# Varying a minibinder against dihydrofolate reductase

Target, bacterial dihydrofolate reductase: MKISLIVARTLNHVIGKENQMPWNLPVDLAWFRQNTLGKPVIMGRKTYESIGRLLPKRPNIILSRSGFCVEGAYTAQNFAQAAELAETFANTDEIMVIGGGELFKQTIPQADRLYLTEIQAEIEGDTLFEFDESNWTLVEEKWSEIDEQNAYRCRFMILERK

Starting binder, 88 residues: MVSAEELKEQAKEAFEVLAESLDSDAEVERAVSAIADLNSRMKERVDPEDPRAQKVLDALARVKNQWSFGLEITPEVMEENFETLDRI

This is the structural model for those sequences.
Amino acid sequence: MKISLIVARTLNHVIGKENQMPWNLPVDLAWFRQNTLGKPVIMGRKTYESIGRLLPKRPNIILSRSGFCVEGAYTAQNFAQAAELAETFANTDEIMVIGGGELFKQTIPQADRLYLTEIQAEIEGDTLFEFDESNWTLVEEKWSEIDEQNAYRCRFMILERK
Amino acid sequence: MVSAEELKEQAKEAFEVLAESLDSDAEVERAVSAIADLNSRMKERVDPEDPRAQKVLDALARVKNQWSFGLEITPEVMEENFETLDRI
Repeated sequence: MKISLIVARTLNHVIGKENQMPWNLPVDLAWFRQNTLGKPVIMGRKTYESIGRLLPKRPNIILSRSGFCVEGAYTAQNFAQAAELAETFANTDEIMVIGGGELFKQTIPQADRLYLTEIQAEIEGDTLFEFDESNWTLVEEKWSEIDEQNAYRCRFMILERK
Repeated sequence: MVSAEELKEQAKEAFEVLAESLDSDAEVERAVSAIADLNSRMKERVDPEDPRAQKVLDALARVKNQWSFGLEITPEVMEENFETLDRI
């Protein structure tokens, strides 16, 4: 079972502001869907609440220490329990951590793969994602272009732990 | 300073545009961008201590987050978003 993080950040490493992504980039949304469809997604309760719905076509696992319940989702008290639960879903080799920032910090030491979007902008925010890049090897890279719907270029990377 | 009721009316109008745009991803993106712009502009123009105004801002942010996480915005999704807004 491969543990993967999927994260979009700016050149100044911002991933969020006031529980939102401070950008609108359909090309990144497509990358997110492409790489998470059919795979278990693990998120903090705060991230779930900021969306207000489950992500379809993927098992959703929400981290909460309370008796939090959502119809159609799984709840786990911590990441270890969530990862163990995710191993019970047939036909998946990969679990996807989708946020928020605290969960990324907790899980990156155990992660095997990082799907990283680098947005070619500096944008103000209150949540950062940073990691020790020397432990990671770039194995795939793609670029997008600016257009009417995408105000910034994006560098899409797949990184694997050395 | 914009009242909570005035913000709610603007949010409802933005949701209606989005709900009419669901057949085209480009139109959805434009409508979601307008919702995000409304949210950003109104943060500076509402009373930060007004809990109704803050709930409307949260409802706007939620739609943006749905789109940002690649959720297909369907008529059912919009019906729920309208219900959330109406209860405020």

The site centres on a largely hydrophobic pocket, where target Met21, Phe32, Thr47, Ile51 and Ile98 surround Phe69 from the binder's third helix. The second and fourth helices add salt bridges to target Glu18 and Arg53.

All structures and changes in binding described here are predictions, not measurements. Each mutant is made from the parent sequence, meaning the best design so far, and compared with it. Residues belong to the binder unless marked as the target's.

1. With tyrosine in place of Gly70, predicted affinity falls. The glycine sits in the loop after the third helix, its backbone hydrogen-bonded to target Arg33. The mutant cannot be placed reliably, so it is only an inference that this turn needs glycine's small size or flexibility.

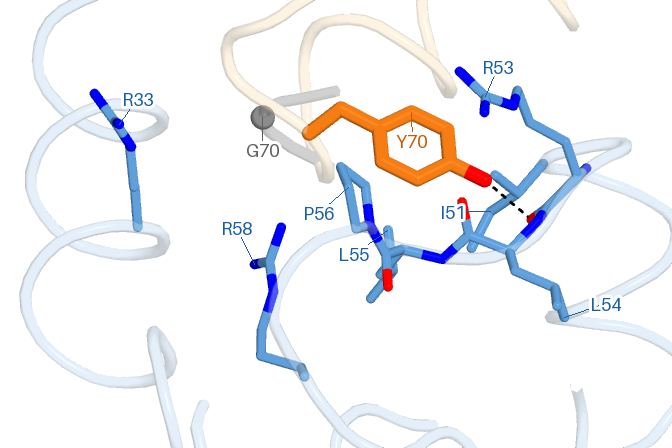
Tyrosine (orange) in place of Gly70 (gray), with target residues including Arg33, Leu55 and Pro56 in blue. Throughout, dashed lines are the polar contacts of just the one model drawn; the text counts only contacts that most of the models share.

2. The binder with alanine in place of Ser33 and glutamate in place of Gln66 is predicted to underperform the parent sequence. Ser33 only grazes target Asn24, whereas Gln66 lies against target Ile51 and hydrogen-bonds to its backbone. That suggests the glutamate costs more, but the mutant has no dependable structure and the effects cannot be separated here.

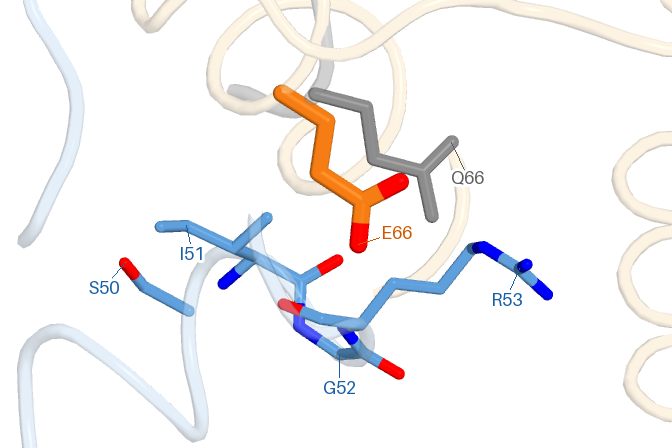
Glutamate in place of Gln66, overlaid on the parent's pose near target Ile51 and Arg53.

3. Valine in place of Lys64 probably leaves the binder less tightly bound, as modelled. This third-helix lysine hydrogen-bonds to the backbone of target Met21 and Trp23. The mutant's position is uncertain, but valine's short hydrocarbon side chain could not make those bonds.

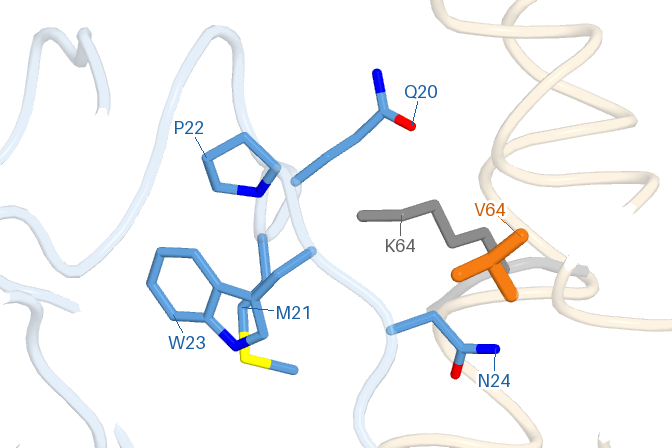
Valine in place of Lys64, beside target Met21, Trp23 and Asn24.

4. The mutant with tyrosine in place of Ser68 and tryptophan in place of Leu71 is computed to bind worse. Ser68 brushes target Met21, Trp23 and Leu29, while Leu71 nestles against target Arg53, Leu55 and Pro56. No clear binding mode emerges; either large ring might crowd the interface.

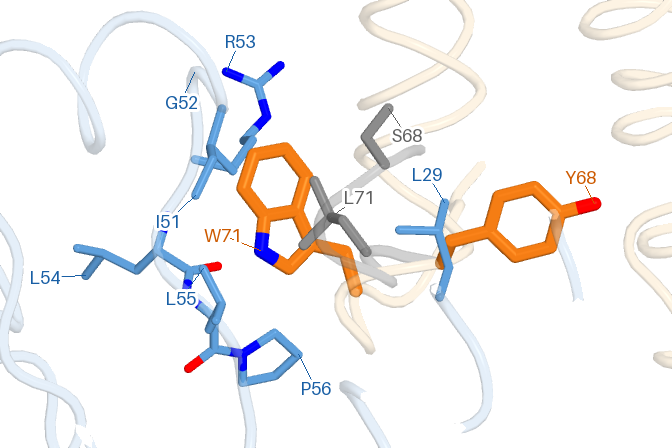
Tyrosine in place of Ser68 and tryptophan in place of Leu71, with target Leu29, Arg53 and Leu55.

5. With glutamine in place of Val77, the binder is expected to bind about as tightly. Glutamine keeps this fourth-helix contact with target Arg53 and adds a hydrogen bond, and Gln66 and Glu72 also engage that arginine. However, Glu80 loses its salt bridge to it, and Phe69 loses touch with target Ile98. The changes appear to cancel, and valine stays.

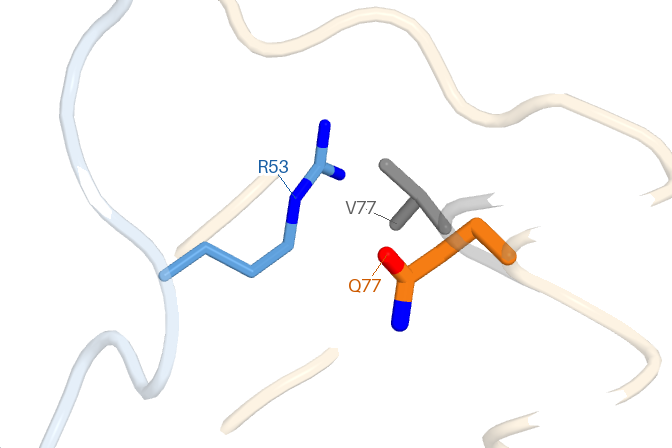
Glutamine in place of Val77, beside target Arg53.

6. With phenylalanine in place of Arg62 and aspartate in place of Glu76, the modelled complex seems more loosely bound. Arg62 rests on target Ile51 and Gly52, while Glu76 has no lasting target contact. A rigid ring may fit poorly at position 62, but the mutant's placement is unreliable and neither mutation is tested alone.

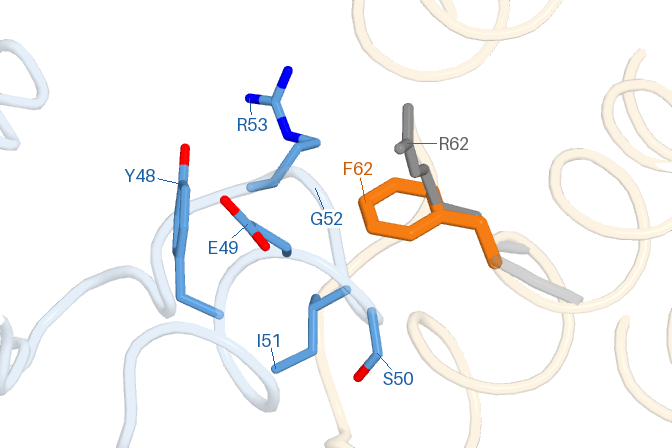
Phenylalanine in place of Arg62, overlaid on the parent's pose near target Ile51 and Gly52.

7. With tyrosine in place of both Trp67 and Phe69, predicted affinity rises sharply. Tyr67 keeps the contact with target Leu29 and adds target Asn24, to which Lys64 now hydrogen-bonds. Tyr69 meets the same pocket residues as phenylalanine did. A slimmer ring at position 67 may let this region settle closer, though the gain belongs to the pair. Both tyrosines enter the parent sequence.

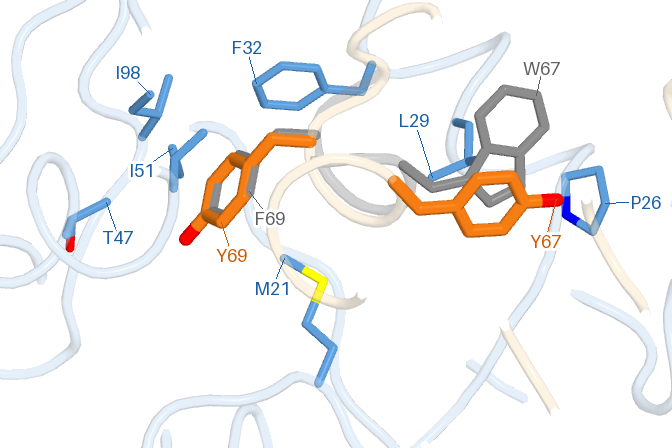
Tyrosine in place of Trp67 and Phe69, among target Met21, Leu29, Phe32 and Ile51.

8. The binder with threonine in place of Lys64 is predicted to fall short of the parent sequence. Threonine hydrogen-bonds to target Gln20 but gives up lysine's bonds to target Met21, Trp23 and Asn24. Tyr69 also parts from target Thr47, and Gly70 from target Arg33. Like valine, threonine seems too short.

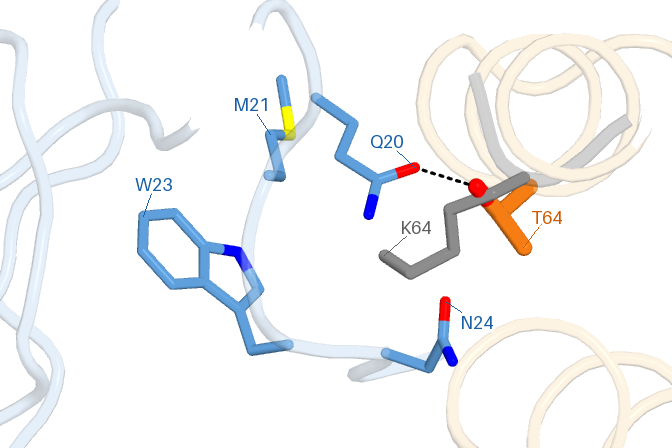
Threonine in place of Lys64, near target Gln20, Met21, Trp23 and Asn24.

9. Glutamine in place of Arg62 probably tightens binding, according to the prediction. It preserves the contacts with target Ile51 and Gly52 and adds a hydrogen bond to the backbone of target Glu49, while Gln66 gains contact with target Arg53. The amide appears well sized to reach that backbone. Gln62 is carried forward.

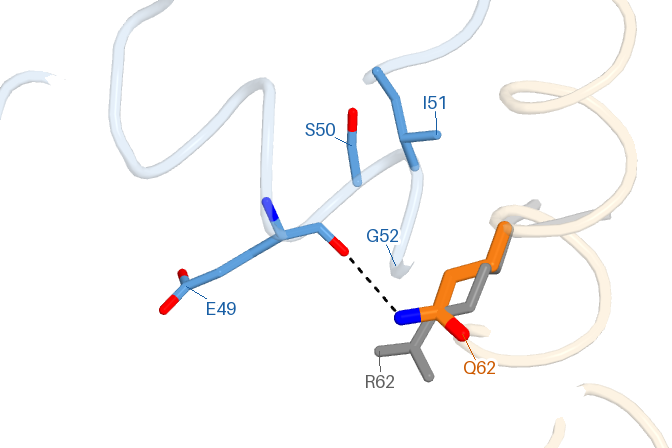
Glutamine in place of Arg62, alongside target Glu49 to Gly52.

10. The mutant with histidine in place of Lys43 and threonine in place of Gln62 is computed to bind far worse. Histidine touches target Glu18 without lysine's salt bridge. Threonine loses the bond to target Glu49 and only skims target Ser50 and Ile51. Each mutation removes a polar link, so both may contribute.

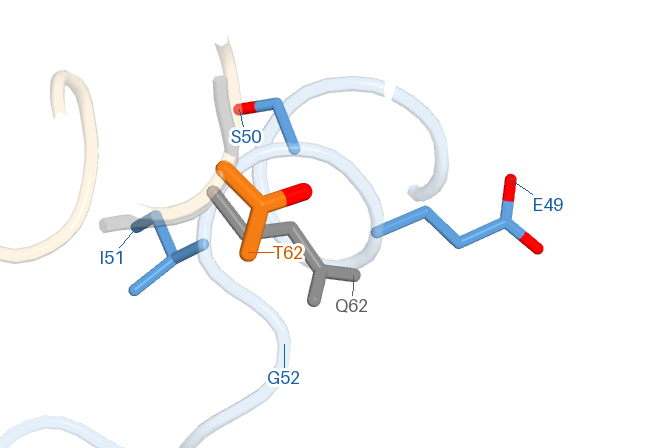
Threonine in place of Gln62, alongside target Glu49 to Gly52.

11. With phenylalanine in place of Glu29, the binder is expected to bind more tightly. On the second helix, glutamate touches only target Pro26, whereas the ring also covers target Asn24 and Gln149. This broader surface apparently outweighs losing Ala26's contact with target Gln149 and Lys64's bond to target Asn24. Phe29 joins the parent sequence.

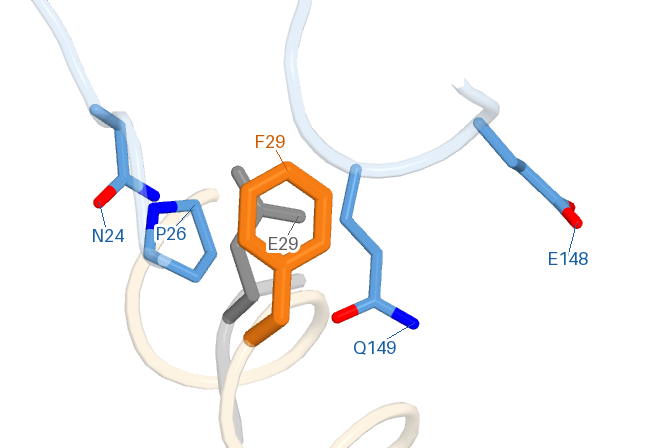
Phenylalanine in place of Glu29, near target Asn24, Pro26 and Gln149.

12. With arginine in place of Asn81, the modelled complex seems looser. Neither residue makes steady contact with the target from this fourth-helix position. Tyr69 loses target Thr47 and Gly70 loses its bond to target Arg33, but the contacts do not show why.

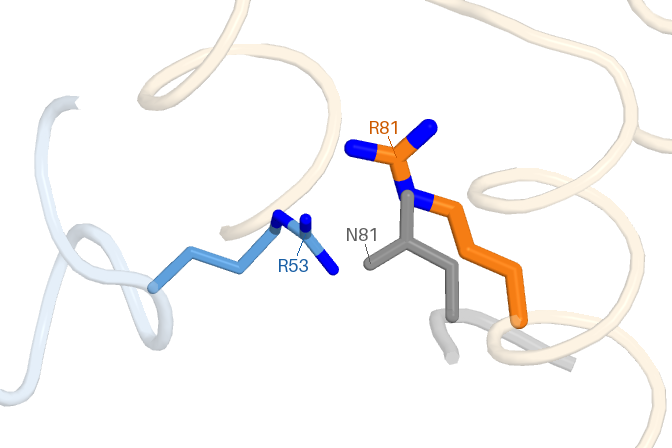
Arginine in place of Asn81, with target Arg53.

13. With alanine in place of Phe29, predicted affinity drops. A methyl group scarcely reaches target Asn24, Pro26 and Gln149, supporting the idea that the ring's breadth matters. Elsewhere, Glu80 and Asn81 gain contacts with target Arg53 as Val77 loses its own.

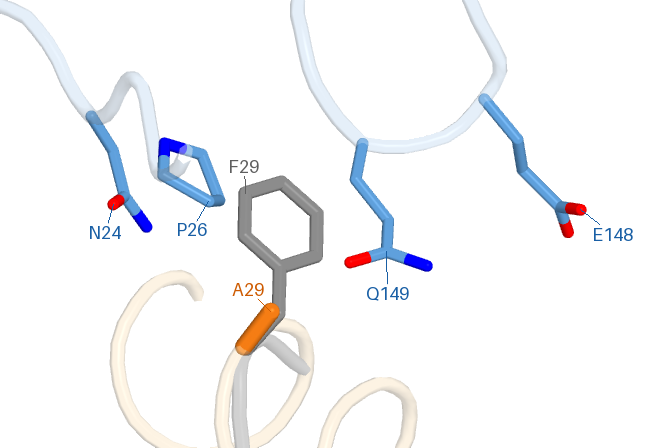
Alanine in place of Phe29, near target Asn24, Pro26 and Gln149.

14. The binder with glutamine in place of Tyr69 is predicted to trail the parent sequence by a wide margin. Tyrosine fills the central pocket, and the mutant finds no convincing pose. A flexible, polar amide is presumably a poor substitute for a ring among hydrophobic side chains.

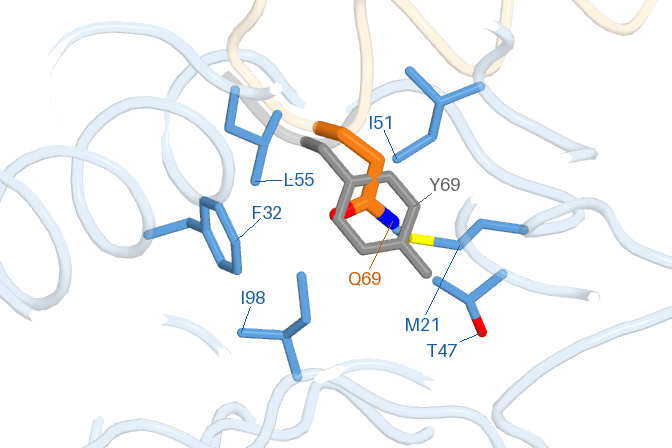
Glutamine in place of Tyr69, among target Met21, Phe32, Ile51 and Ile98.

15. Aspartate in place of Gln66 probably leaves binding much weaker, as computed. Glutamine lies against target Ile51 and Arg53 and bonds to the isoleucine's backbone. The mutant's structure is uncertain, but aspartate is shorter and its carboxylate cannot donate a hydrogen bond.

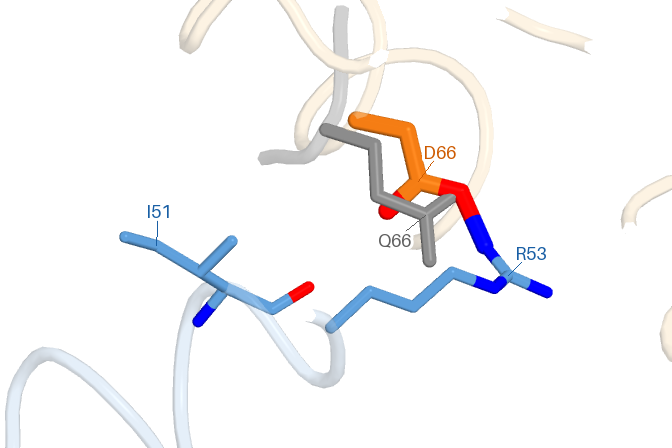
Aspartate in place of Gln66, beside target Ile51 and Arg53.

16. The mutant with alanine in place of Phe29 and asparagine in place of Lys43 is predicted to bind far worse. Ala29 makes a backbone hydrogen bond to target Asn24 but lacks the ring's packing. Asn43 replaces the salt bridge to target Glu18 with a hydrogen bond. Alanine alone costs less, suggesting that lysine's charge or reach matters.

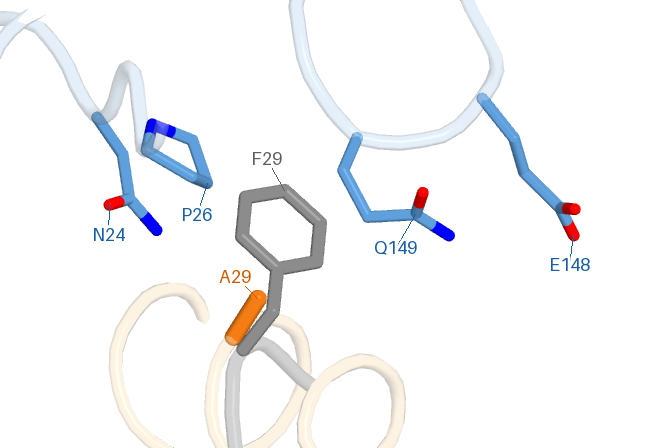
Alanine in place of Phe29, with target Asn24, Pro26 and Gln149.

17. With glutamate in place of Gln66, the binder is expected to bind much less tightly. Glutamate gains a salt bridge to target Arg53 but loses the bond to the backbone of target Ile51. Nearby, Gln62 loses its bond to target Glu49, and Asn65 its packing against target Gln20 and Ile51. Since glutamate matches glutamine in size, the missing hydrogen-bond donor or the added charge is the likely cause.

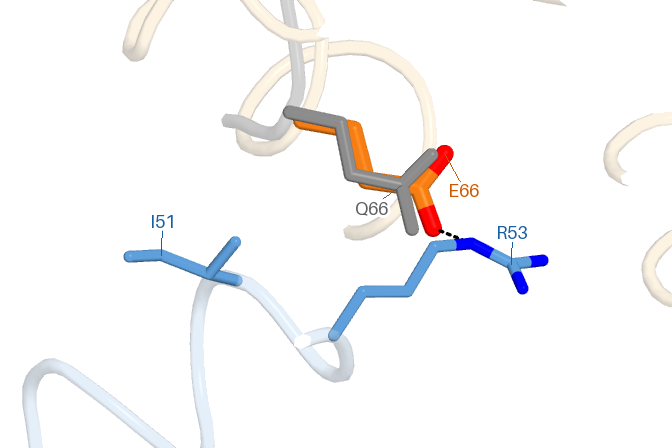
Glutamate in place of Gln66, beside target Ile51 and Arg53.

18. With serine in place of Asp47 and glutamate in place of Gln66, the modelled complex seems far more loosely bound. Loop position 47 has no steady target contact either way. Glu66 again trades its backbone bond for a salt bridge, with the same losses at Gln62 and Asn65, and serine offers no evident rescue.

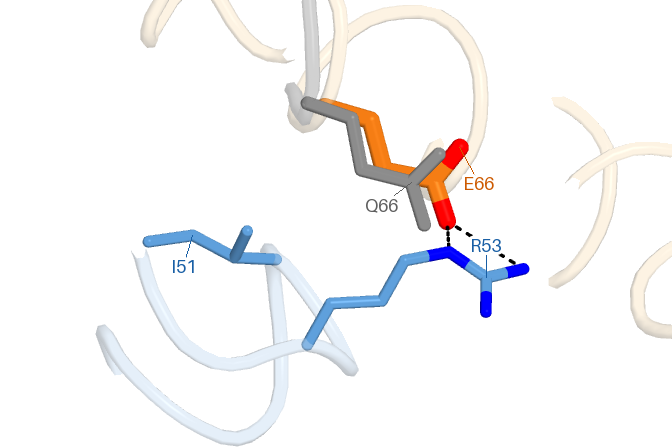
Glutamate in place of Gln66, with target Ile51 and Arg53.

The best design is mutant 11, which carries Phe29, Gln62, Tyr67 and Tyr69. Its interface is confidently modelled, and its predicted binding is far better than the starting binder's.

Final sequence: MVSAEELKEQAKEAFEVLAESLDSDAEVFRAVSAIADLNSRMKERVDPEDPRAQKVLDALAQVKNQYSYGLEITPEVMEENFETLDRI

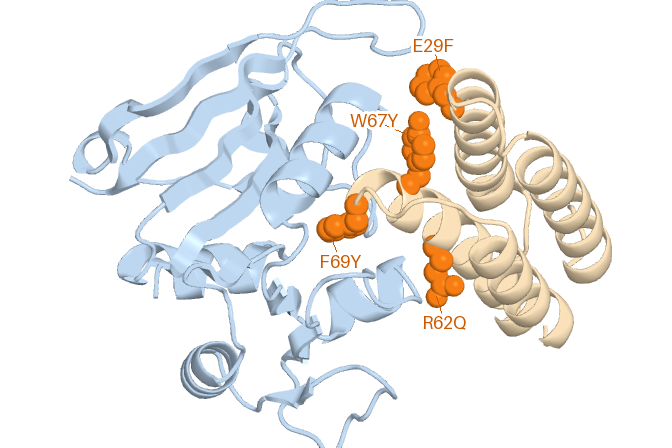
The final complex, with the target pale blue, the binder pale orange and the changed side chains as orange spheres.

The predictions favor a third helix that puts an aromatic ring into the hydrophobic pocket, with tyrosines at positions 67 and 69 the best pairing tried. Around them, they favor polar side chains able to donate hydrogen bonds to the target's backbone: Gln62, Lys64 and Gln66. Asn65 makes similar bonds, though it is never varied. On the second helix, they favor a broad ring at position 29 against target Pro26 and a positive charge at position 43 facing target Glu18.

They disfavor acids at position 66, even when a salt bridge forms, as well as short side chains at 29 or 64, glutamine at 69 and arginine at 81. Added bulk also fares poorly at Gly70, or at Ser68 and Leu71 together.